# Reading a minibinder's interface with an aromatic-ring-hydroxylating dioxygenase

The starting design is a 63-residue helical minibinder that lies against an aromatic-ring-hydroxylating dioxygenase from Actinomycetes, possibly one domain of the enzyme. Every structure and change in binding described here is a computational prediction, not an observation.

Target sequence: MPASTSSISSARQIENLIARYSHLVDEGDFAEFGALFENAEFVSGEVSLRGGKAIEDLISSMLVVHDDGTLRTRHITTNILIEVNEDDDSAEARSYYNILQAVPGLLPLQMVAGGRYRDRFERREGTWSFARREVTIDFTGDTRYHLKTPQDA

Starting binder: VSKRERYVEYLERFIEKLAKNIGKDDPAFKFLKAFLKKAKKNKDDEDDKKLRKVLRLLSGFLW

Co-folded model of the target and the binder:
């Protein structure tokens, strides 16, 4: 049975990929965020976007970057179910996300969105990566300080 | 510029970025573009509800 070349389990590596998504977007590191999806689909509803550069270009053009260089968000991913198929070099995950934001003087700390991720992963040459992330939005709050609108430009 | 016009312009930029990757002939893109063109010209309460729903669905890329 093939094994990972890493010292950590496949499931842990997948958890780290899920966590990296949240760290990179919250920090405003859109180039590295896009790179997570270099060979992956990013899906919302009936629409998909493939490739790291396309994803980087979309999020950098549509999201508010605050004066500290970040989104001032916390993407919190919970209820993570991971199923690894080591023989097929594939994995799936399902999780909840809840996104908090606070903007001093403008937005009190609150949940600004919540929903679900449905993920696929693949292992190539011993390295796990995203193959697909599907985002479902279940709840939204005050998105004015996250979504770049004409009044923000 | 009204709030409605701002929503439509935001969505137009959104689908323009998507079109660079998925292609302008994709049926979902064609549908959204036609809807936004109609909604930009005509004020309609049902279209306003649909505009917010479209923004919510597309903004999944932003969460």

On the binder's first helix, R6 and Y10 meet the target loop around P150, while F14, K17, L18 and N21 lie along the target's V47–M62 stretch. On the third helix, F61 rests against the target's F42–L49 hairpin, and L62 against target I59, M62, L63 and L147. The binder's last residue, W63, reaches target Y97, I99 and A113, and its backbone hydrogen-bonds to target Y21, H75 and Y117.

Each step mutates the best design so far and is compared with it. Mutations are carried forward only where stated.

## Step 1: G60Y + L62F

This pair ranks worse, and the model cannot place the variant reliably. Binder G60 had made a backbone hydrogen bond to target S44, and binder L62 had nestled among nonpolar side chains. Two added rings may crowd the end of the helix.

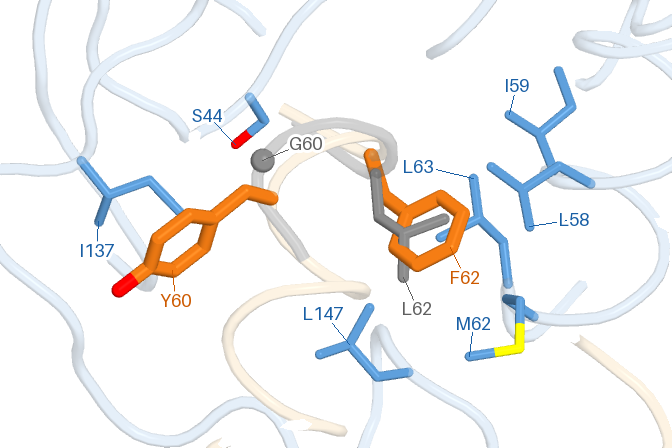
L62F and G60Y near target S44, M62, L63 and L147, with old side chains gray, new ones orange and target residues blue. Only one of the repeated predictions is pictured each time, with dashes for its possible hydrogen bonds; the text counts only contacts that most of the models share.

## Step 2: Y10R + I22E + L62M

Predicted binding is weaker, with no dependable pose. Methionine keeps binder position 62 nonpolar, but Y10R removes a ring that lay against target M62 and K148–P150. I22E puts a charge at the edge of the interface, near target V47.

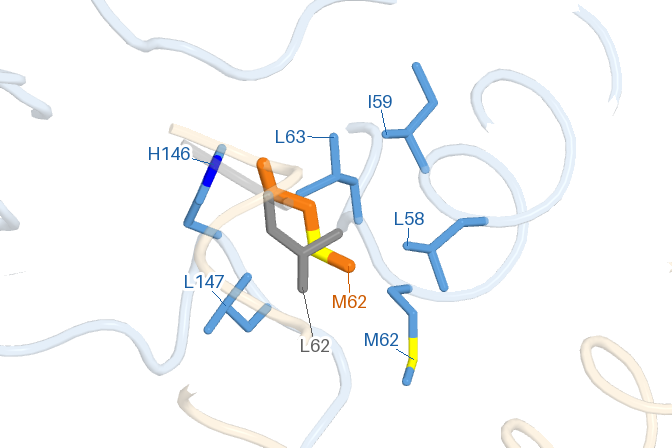
L62M with target I59, M62, L63 and L147.

## Step 3: F14Y + F61A

By the model, this variant is less likely to bind, and its placement is uncertain. Alanine probably cannot cover the target hairpin as binder F61 did. F14Y also brings a hydroxyl to a greasy contact with target L58 and M62.

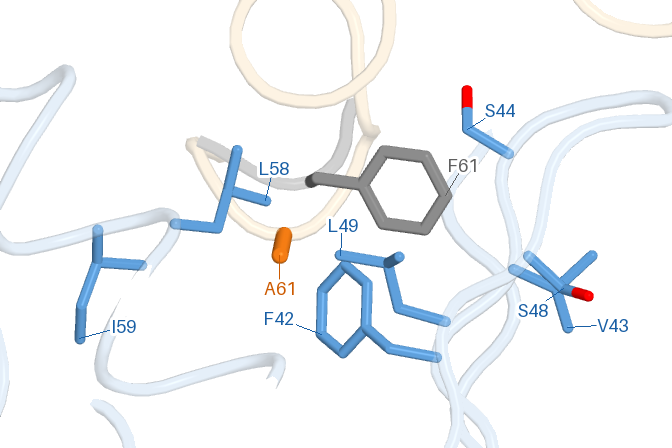
F61A with target F42, V43, L49 and L58.

## Step 4: G60N + F61R + W63L

The trio underperforms in silico and yields no trustworthy complex. Arginine brings charge to the largely nonpolar site of binder F61, a plausible cost. Its neighbors change too, with position 60 growing beside target S44 and position 63 losing its ring.

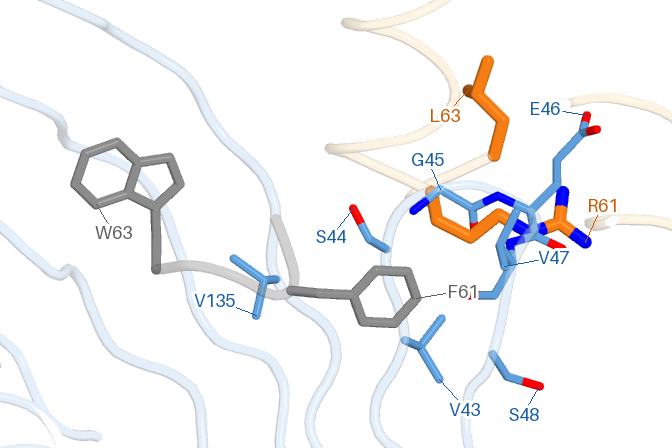
W63L and F61R, laid onto the earlier design's pose, with target V43, S44, V47 and V135.

## Step 5: R13Y + I22V + L62E

The result ranks worse, without a settled pose. Binder R13 and I22 only grazed the target. The likelier problem is glutamate at binder position 62, where target M62, L63 and L147 offer little to offset a buried charge.

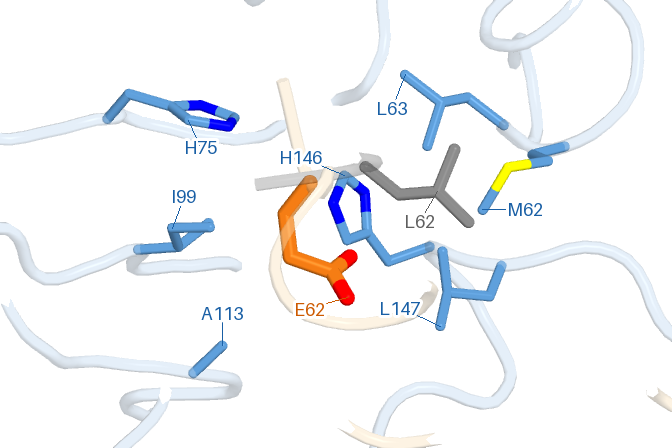
L62E with target M62, L63, H146 and L147.

## Step 6: R6K + E9K + L62N

These mutations weaken predicted binding and leave the pose unresolved. Binder R6 had touched target P150, while E9 had no lasting contact. Asparagine is about leucine's size, but its polar amide may suit the greasy site around target L63 poorly.

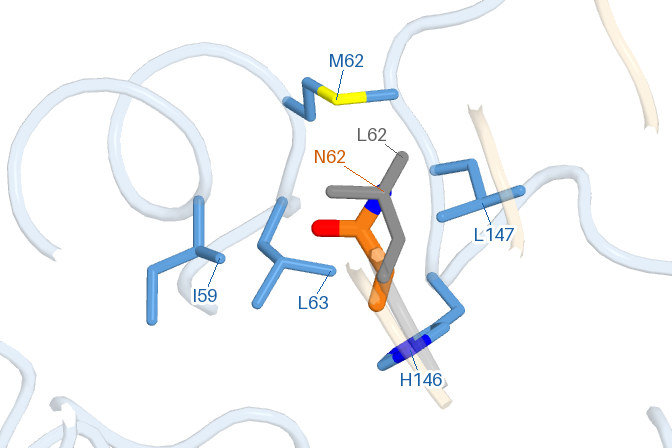
L62N with target I59, M62, L63 and L147.

## Step 7: R6N + F14H + N21L

The model rates this variant less likely to bind and finds no convincing placement. Leucine cannot reproduce the side-chain hydrogen bond from binder N21 to the backbone of target R50. Histidine makes the contact with target L58 and M62 more polar, and R6N shortens the reach toward target P150.

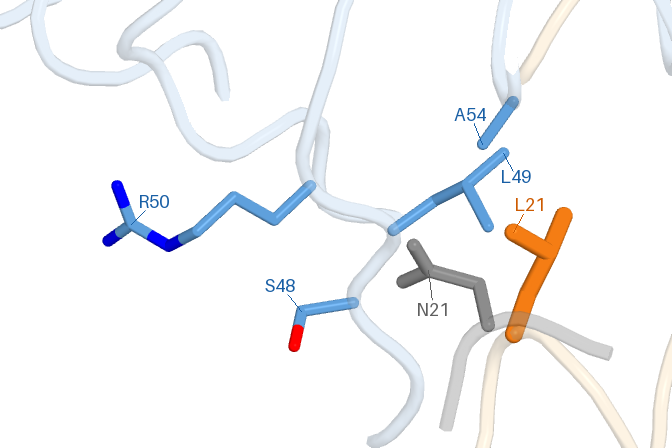
N21L, laid onto the earlier design's pose, with target L49, R50 and A54.

## Step 8: K17I + L62A + W63M

This combination ranks better and becomes the best design so far. Binder A62 keeps only target L63 and the backbone hydrogen bond to target H146. Binder M63 retains the backbone bonds, still meets target Y97, I99, A113 and I137, and adds V135. Binder I17 touches target D57 instead of L58.

Elsewhere, binder Y7 and Y10 gain hydrogen bonds to target D152 and T149, and binder N21 switches its bond from target R50 to D57. A slimmer tail may let the binder seat better, though no single mutation can be credited.

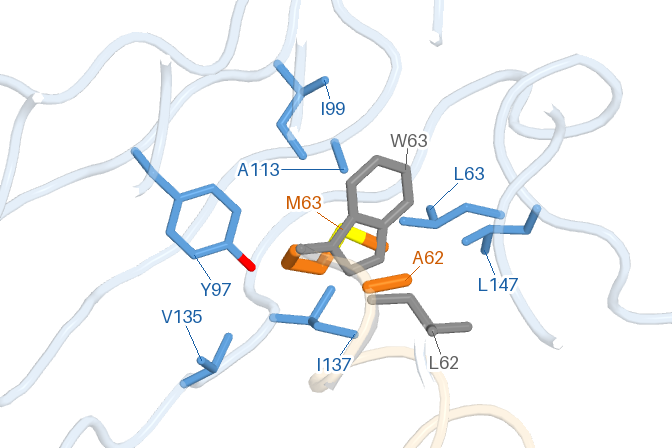
W63M and L62A with target L63, Y97, I99, A113 and V135.

## Step 9: Y10L + A28W + G60I

Predicted binding drops. Binder W28 gains contact with target V47, and binder I60 with target S44, V135 and I137. However, binder L10 loses target P150 and the hydrogen bond to T149, and binder Y7 and N21 lose their bonds too. The new nonpolar contacts apparently do not compensate.

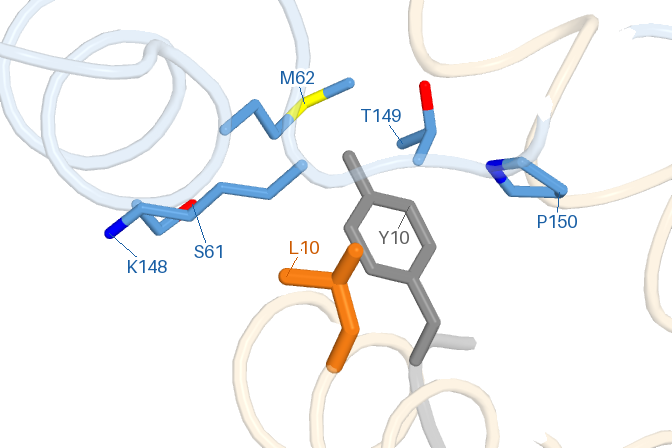
Y10L with target K148, T149 and P150.

## Step 10: Y10R + I17V + F61Y

This set underperforms in silico. Binder Y61 adds hydrogen bonds to the backbone of target F42 and V47, and binder V17 adds target L58. Binder R10 holds target T149 but not K148 or P150, and binder R6 and Y7 also leave P150. The looser grip on that loop may outweigh the gains.

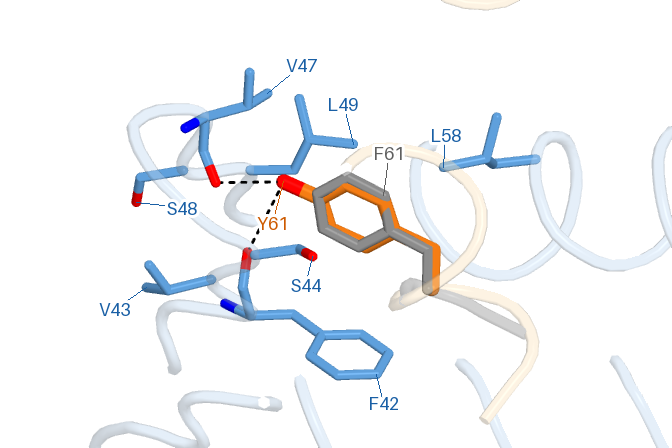
F61Y with target F42, S44, V47 and L49.

## Step 11: Y10K + S59K

The two lysines rank worse. Binder K10 reaches target P150 and the backbone of K148 but loses T149. Binder K59 gains target L147, while binder L57 slips off target S44 and V47. A flexible chain seems a poor substitute for tyrosine's flat ring.

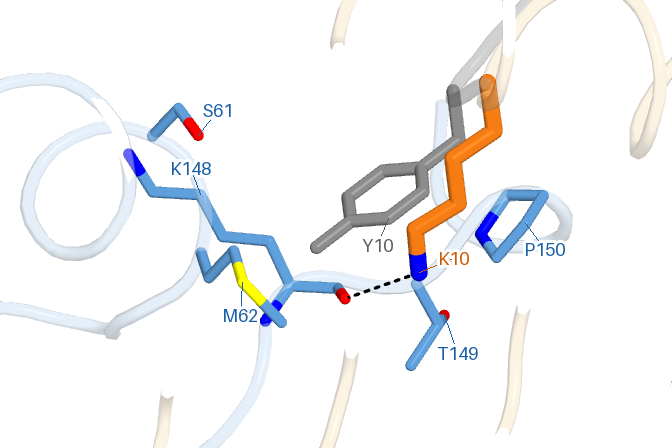
Y10K with target K148, T149 and P150.

## Step 12: Y10M + R56N + G60N

By the model, binding is less likely, and no reliable pose emerges. Methionine lacks the ring and hydroxyl that binder Y10 offered the target loop. Asparagine may be too short to replace binder R56's hydrogen bonds to target I137 and T140, and G60N adds bulk near target S44.

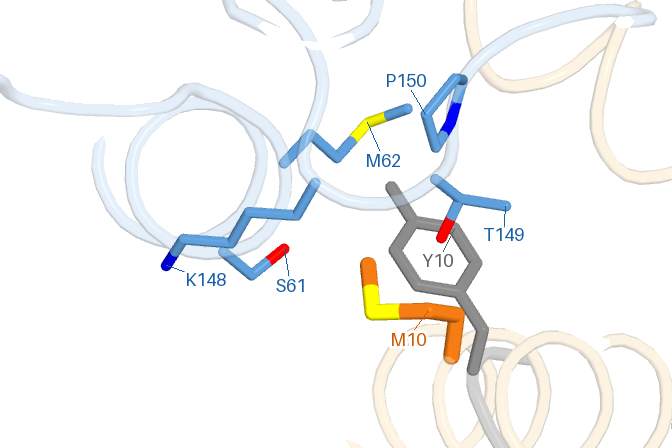
Y10M with target K148, T149 and P150.

## Step 13: Y7H + F31Q + A62Y

Predicted binding is weaker. Binder H7 preserves the contacts with target P150 and D152, and binder Q31 still just brushes target E46. Binder Y62 adds target L58, M62 and L147, but binder I17 and N21 lose target D57, and binder R56 loses its packing against I137. The large ring may be shifting the binder.

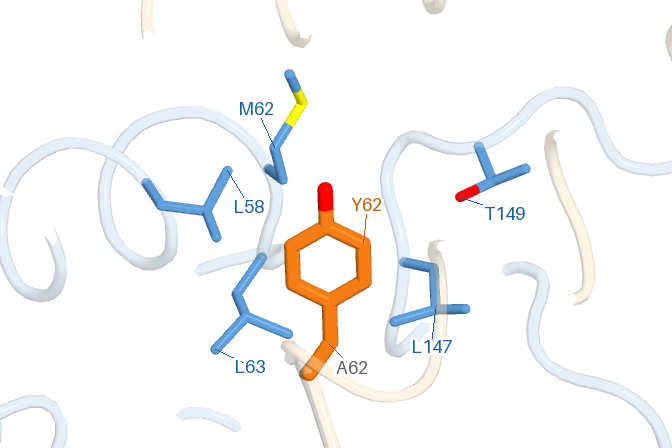
A62Y with target L58, M62, L63 and L147.

## Step 14: F31L + F61P + A62P

This variant ranks far worse and cannot be placed with confidence. Binder F31 was peripheral, so the prolines are the likelier cause. They remove the ring at binder position 61 and, lacking backbone NH groups, probably distort the helix where it hydrogen-bonds to target H146.

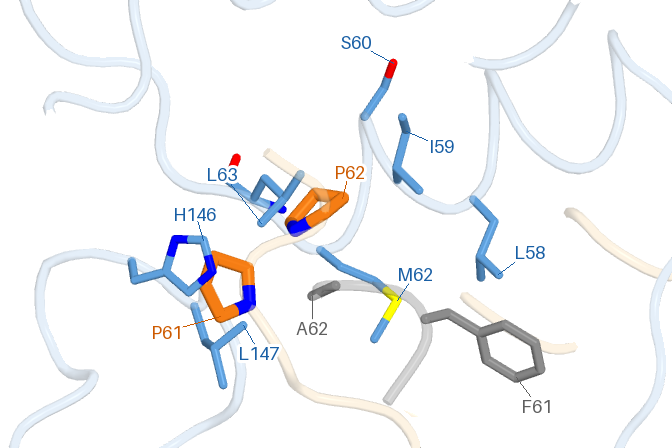
F61P and A62P, laid onto the earlier design's pose, with target L58, M62, L63 and H146.

## Step 15: I17F + A62V

The pair underperforms in silico. Binder F17 adds target L58, and binder V62 adds target I59, M62 and L147, yet binder N21 loses its hydrogen bond to target D57. As in step 13, extra bulk at position 62 accompanies the loss of that bond, so more contact need not mean a better fit.

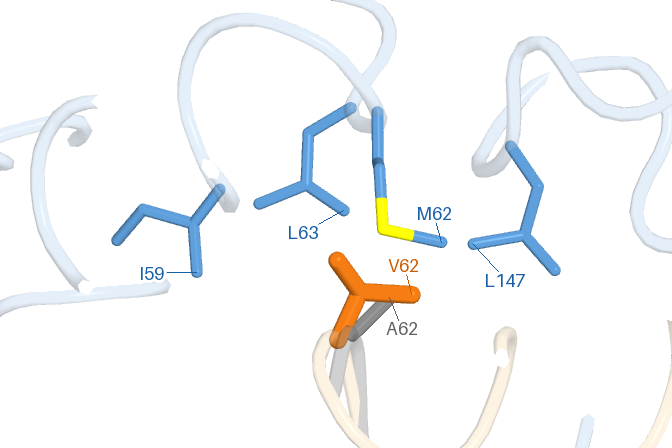
A62V with target I59, M62, L63 and L147.

## Step 16: N21S + K53H + L58I

The ranking is about the same, and the mutations are not kept. Binder S21 hardly reaches target A54 and D57, and binder Y10 loses its bond to target T149. Binder positions 53 and 58 make little or no contact before or after. The contacts do not explain why the losses cost so little.

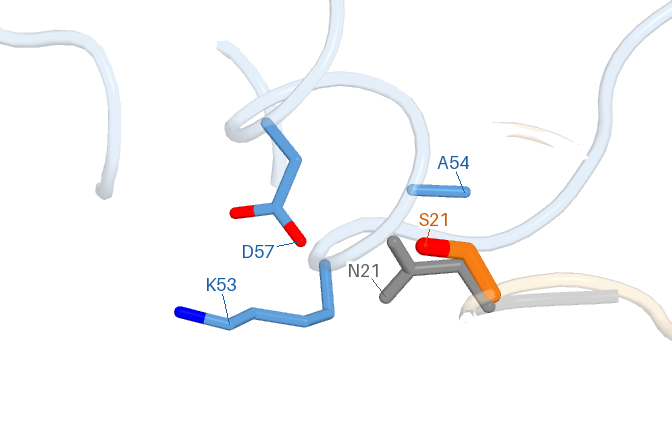
N21S with target K53, A54 and D57.

## Step 17: K3L + R56H

Predicted binding is stronger, and both mutations are carried forward. Binder L3 trades a salt bridge with target D152 for packing against P150 and D152. Binder H56 still touches target I137 but gives up arginine's hydrogen bonds, and binder M63 loses its bond to target Y21. Nonpolar cover for the proline, plus a new contact between binder A28 and target V47, may be worth more than those polar links.

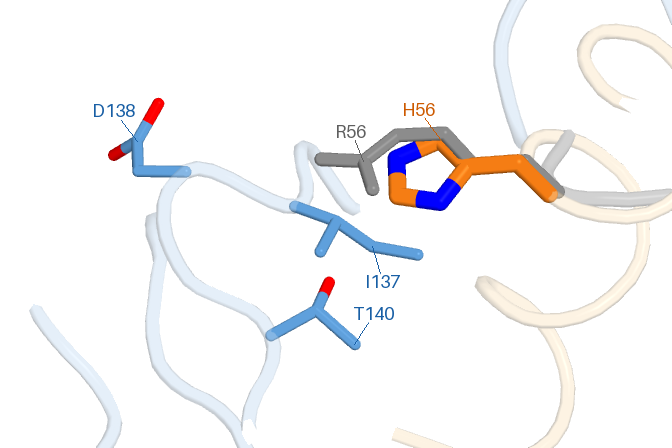
R56H with target I137, D138 and T140.

## Step 18: I17K + F35M + L58I

This variant ranks far better and becomes the best design so far. The restored binder K17 lies along target D57, L58 and now S61, and its charge may complement the aspartate. Binder I58 touches target M62 instead of V47, while binder L18 gains target L58 and binder N21 packs closer to D57. Binder M35 has no persistent target contact, so any effect is presumably indirect. L58I was also present in the unchanged result of step 16, which hints that it is not sufficient alone.

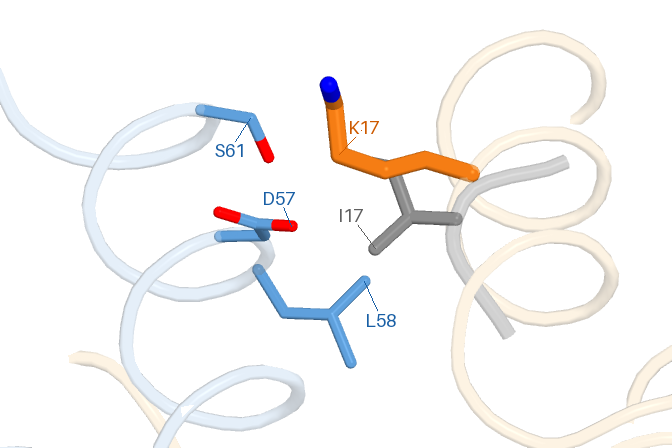
I17K with target D57, L58 and S61.

## Step 19: L18V + N21S + K30V

By the model, this variant is far less likely to bind. Binder V18 still touches target L58, and position 30 stays off the interface. Binder S21 loses target D57, and binder K17 loses both D57 and L58. Since N21S was tolerated in step 16, the damage may depend on shortening position 18 as well, or on having lysine at 17.

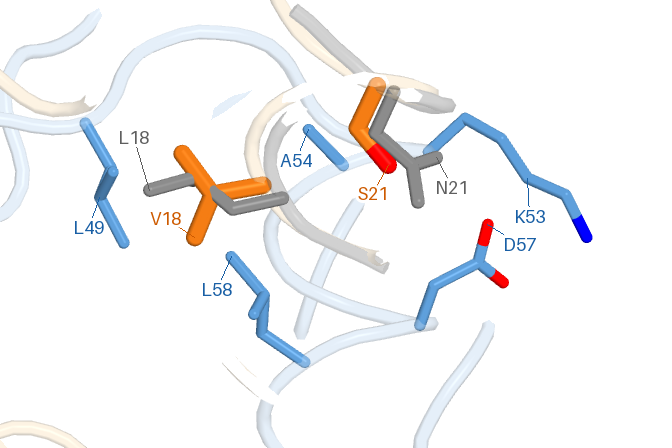
N21S and L18V with target A54, D57 and L58.

## The resulting design

The best design overall comes from step 18. It carries K3L + F35M + R56H + L58I + L62A + W63M, ranks far better than the start, and has a confidently predicted interface.

Final binder: VSLRERYVEYLERFIEKLAKNIGKDDPAFKFLKAMLKKAKKNKDDEDDKKLRKVLHLISGFAM

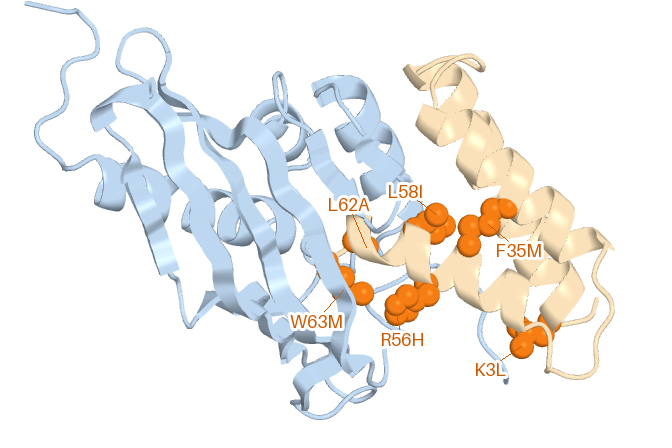
The final complex, with the target pale blue, the binder pale orange and side chains that differ from the start as orange spheres.

## What this target wants

The predictions favor a binder that holds three areas together, although mutations always came in groups and individual preferences are inferred.

At the target's K148–D152 loop, they favor tyrosine at binder position 10, supported by L3, R6 and Y7 around target P150. Every variant replacing Y10 ranks worse.

Along the target's A54–M62 helix, they favor nonpolar binder F14 and L18, a long lysine at 17, and asparagine at 21 to hydrogen-bond with target D57.

At the binder's tail, they favor phenylalanine at 61 against the target hairpin, a small alanine at 62, and a flexible, nonpolar methionine at 63 near target Y97 and I99. Backbone hydrogen bonds to target S44, H75, Y117 and H146 anchor this end.

The predictions argue against side chains at binder position 60, bulk or polarity at 62, polar groups at 14 and 61, prolines in the last helical turn, and shortening 18 and 21 together.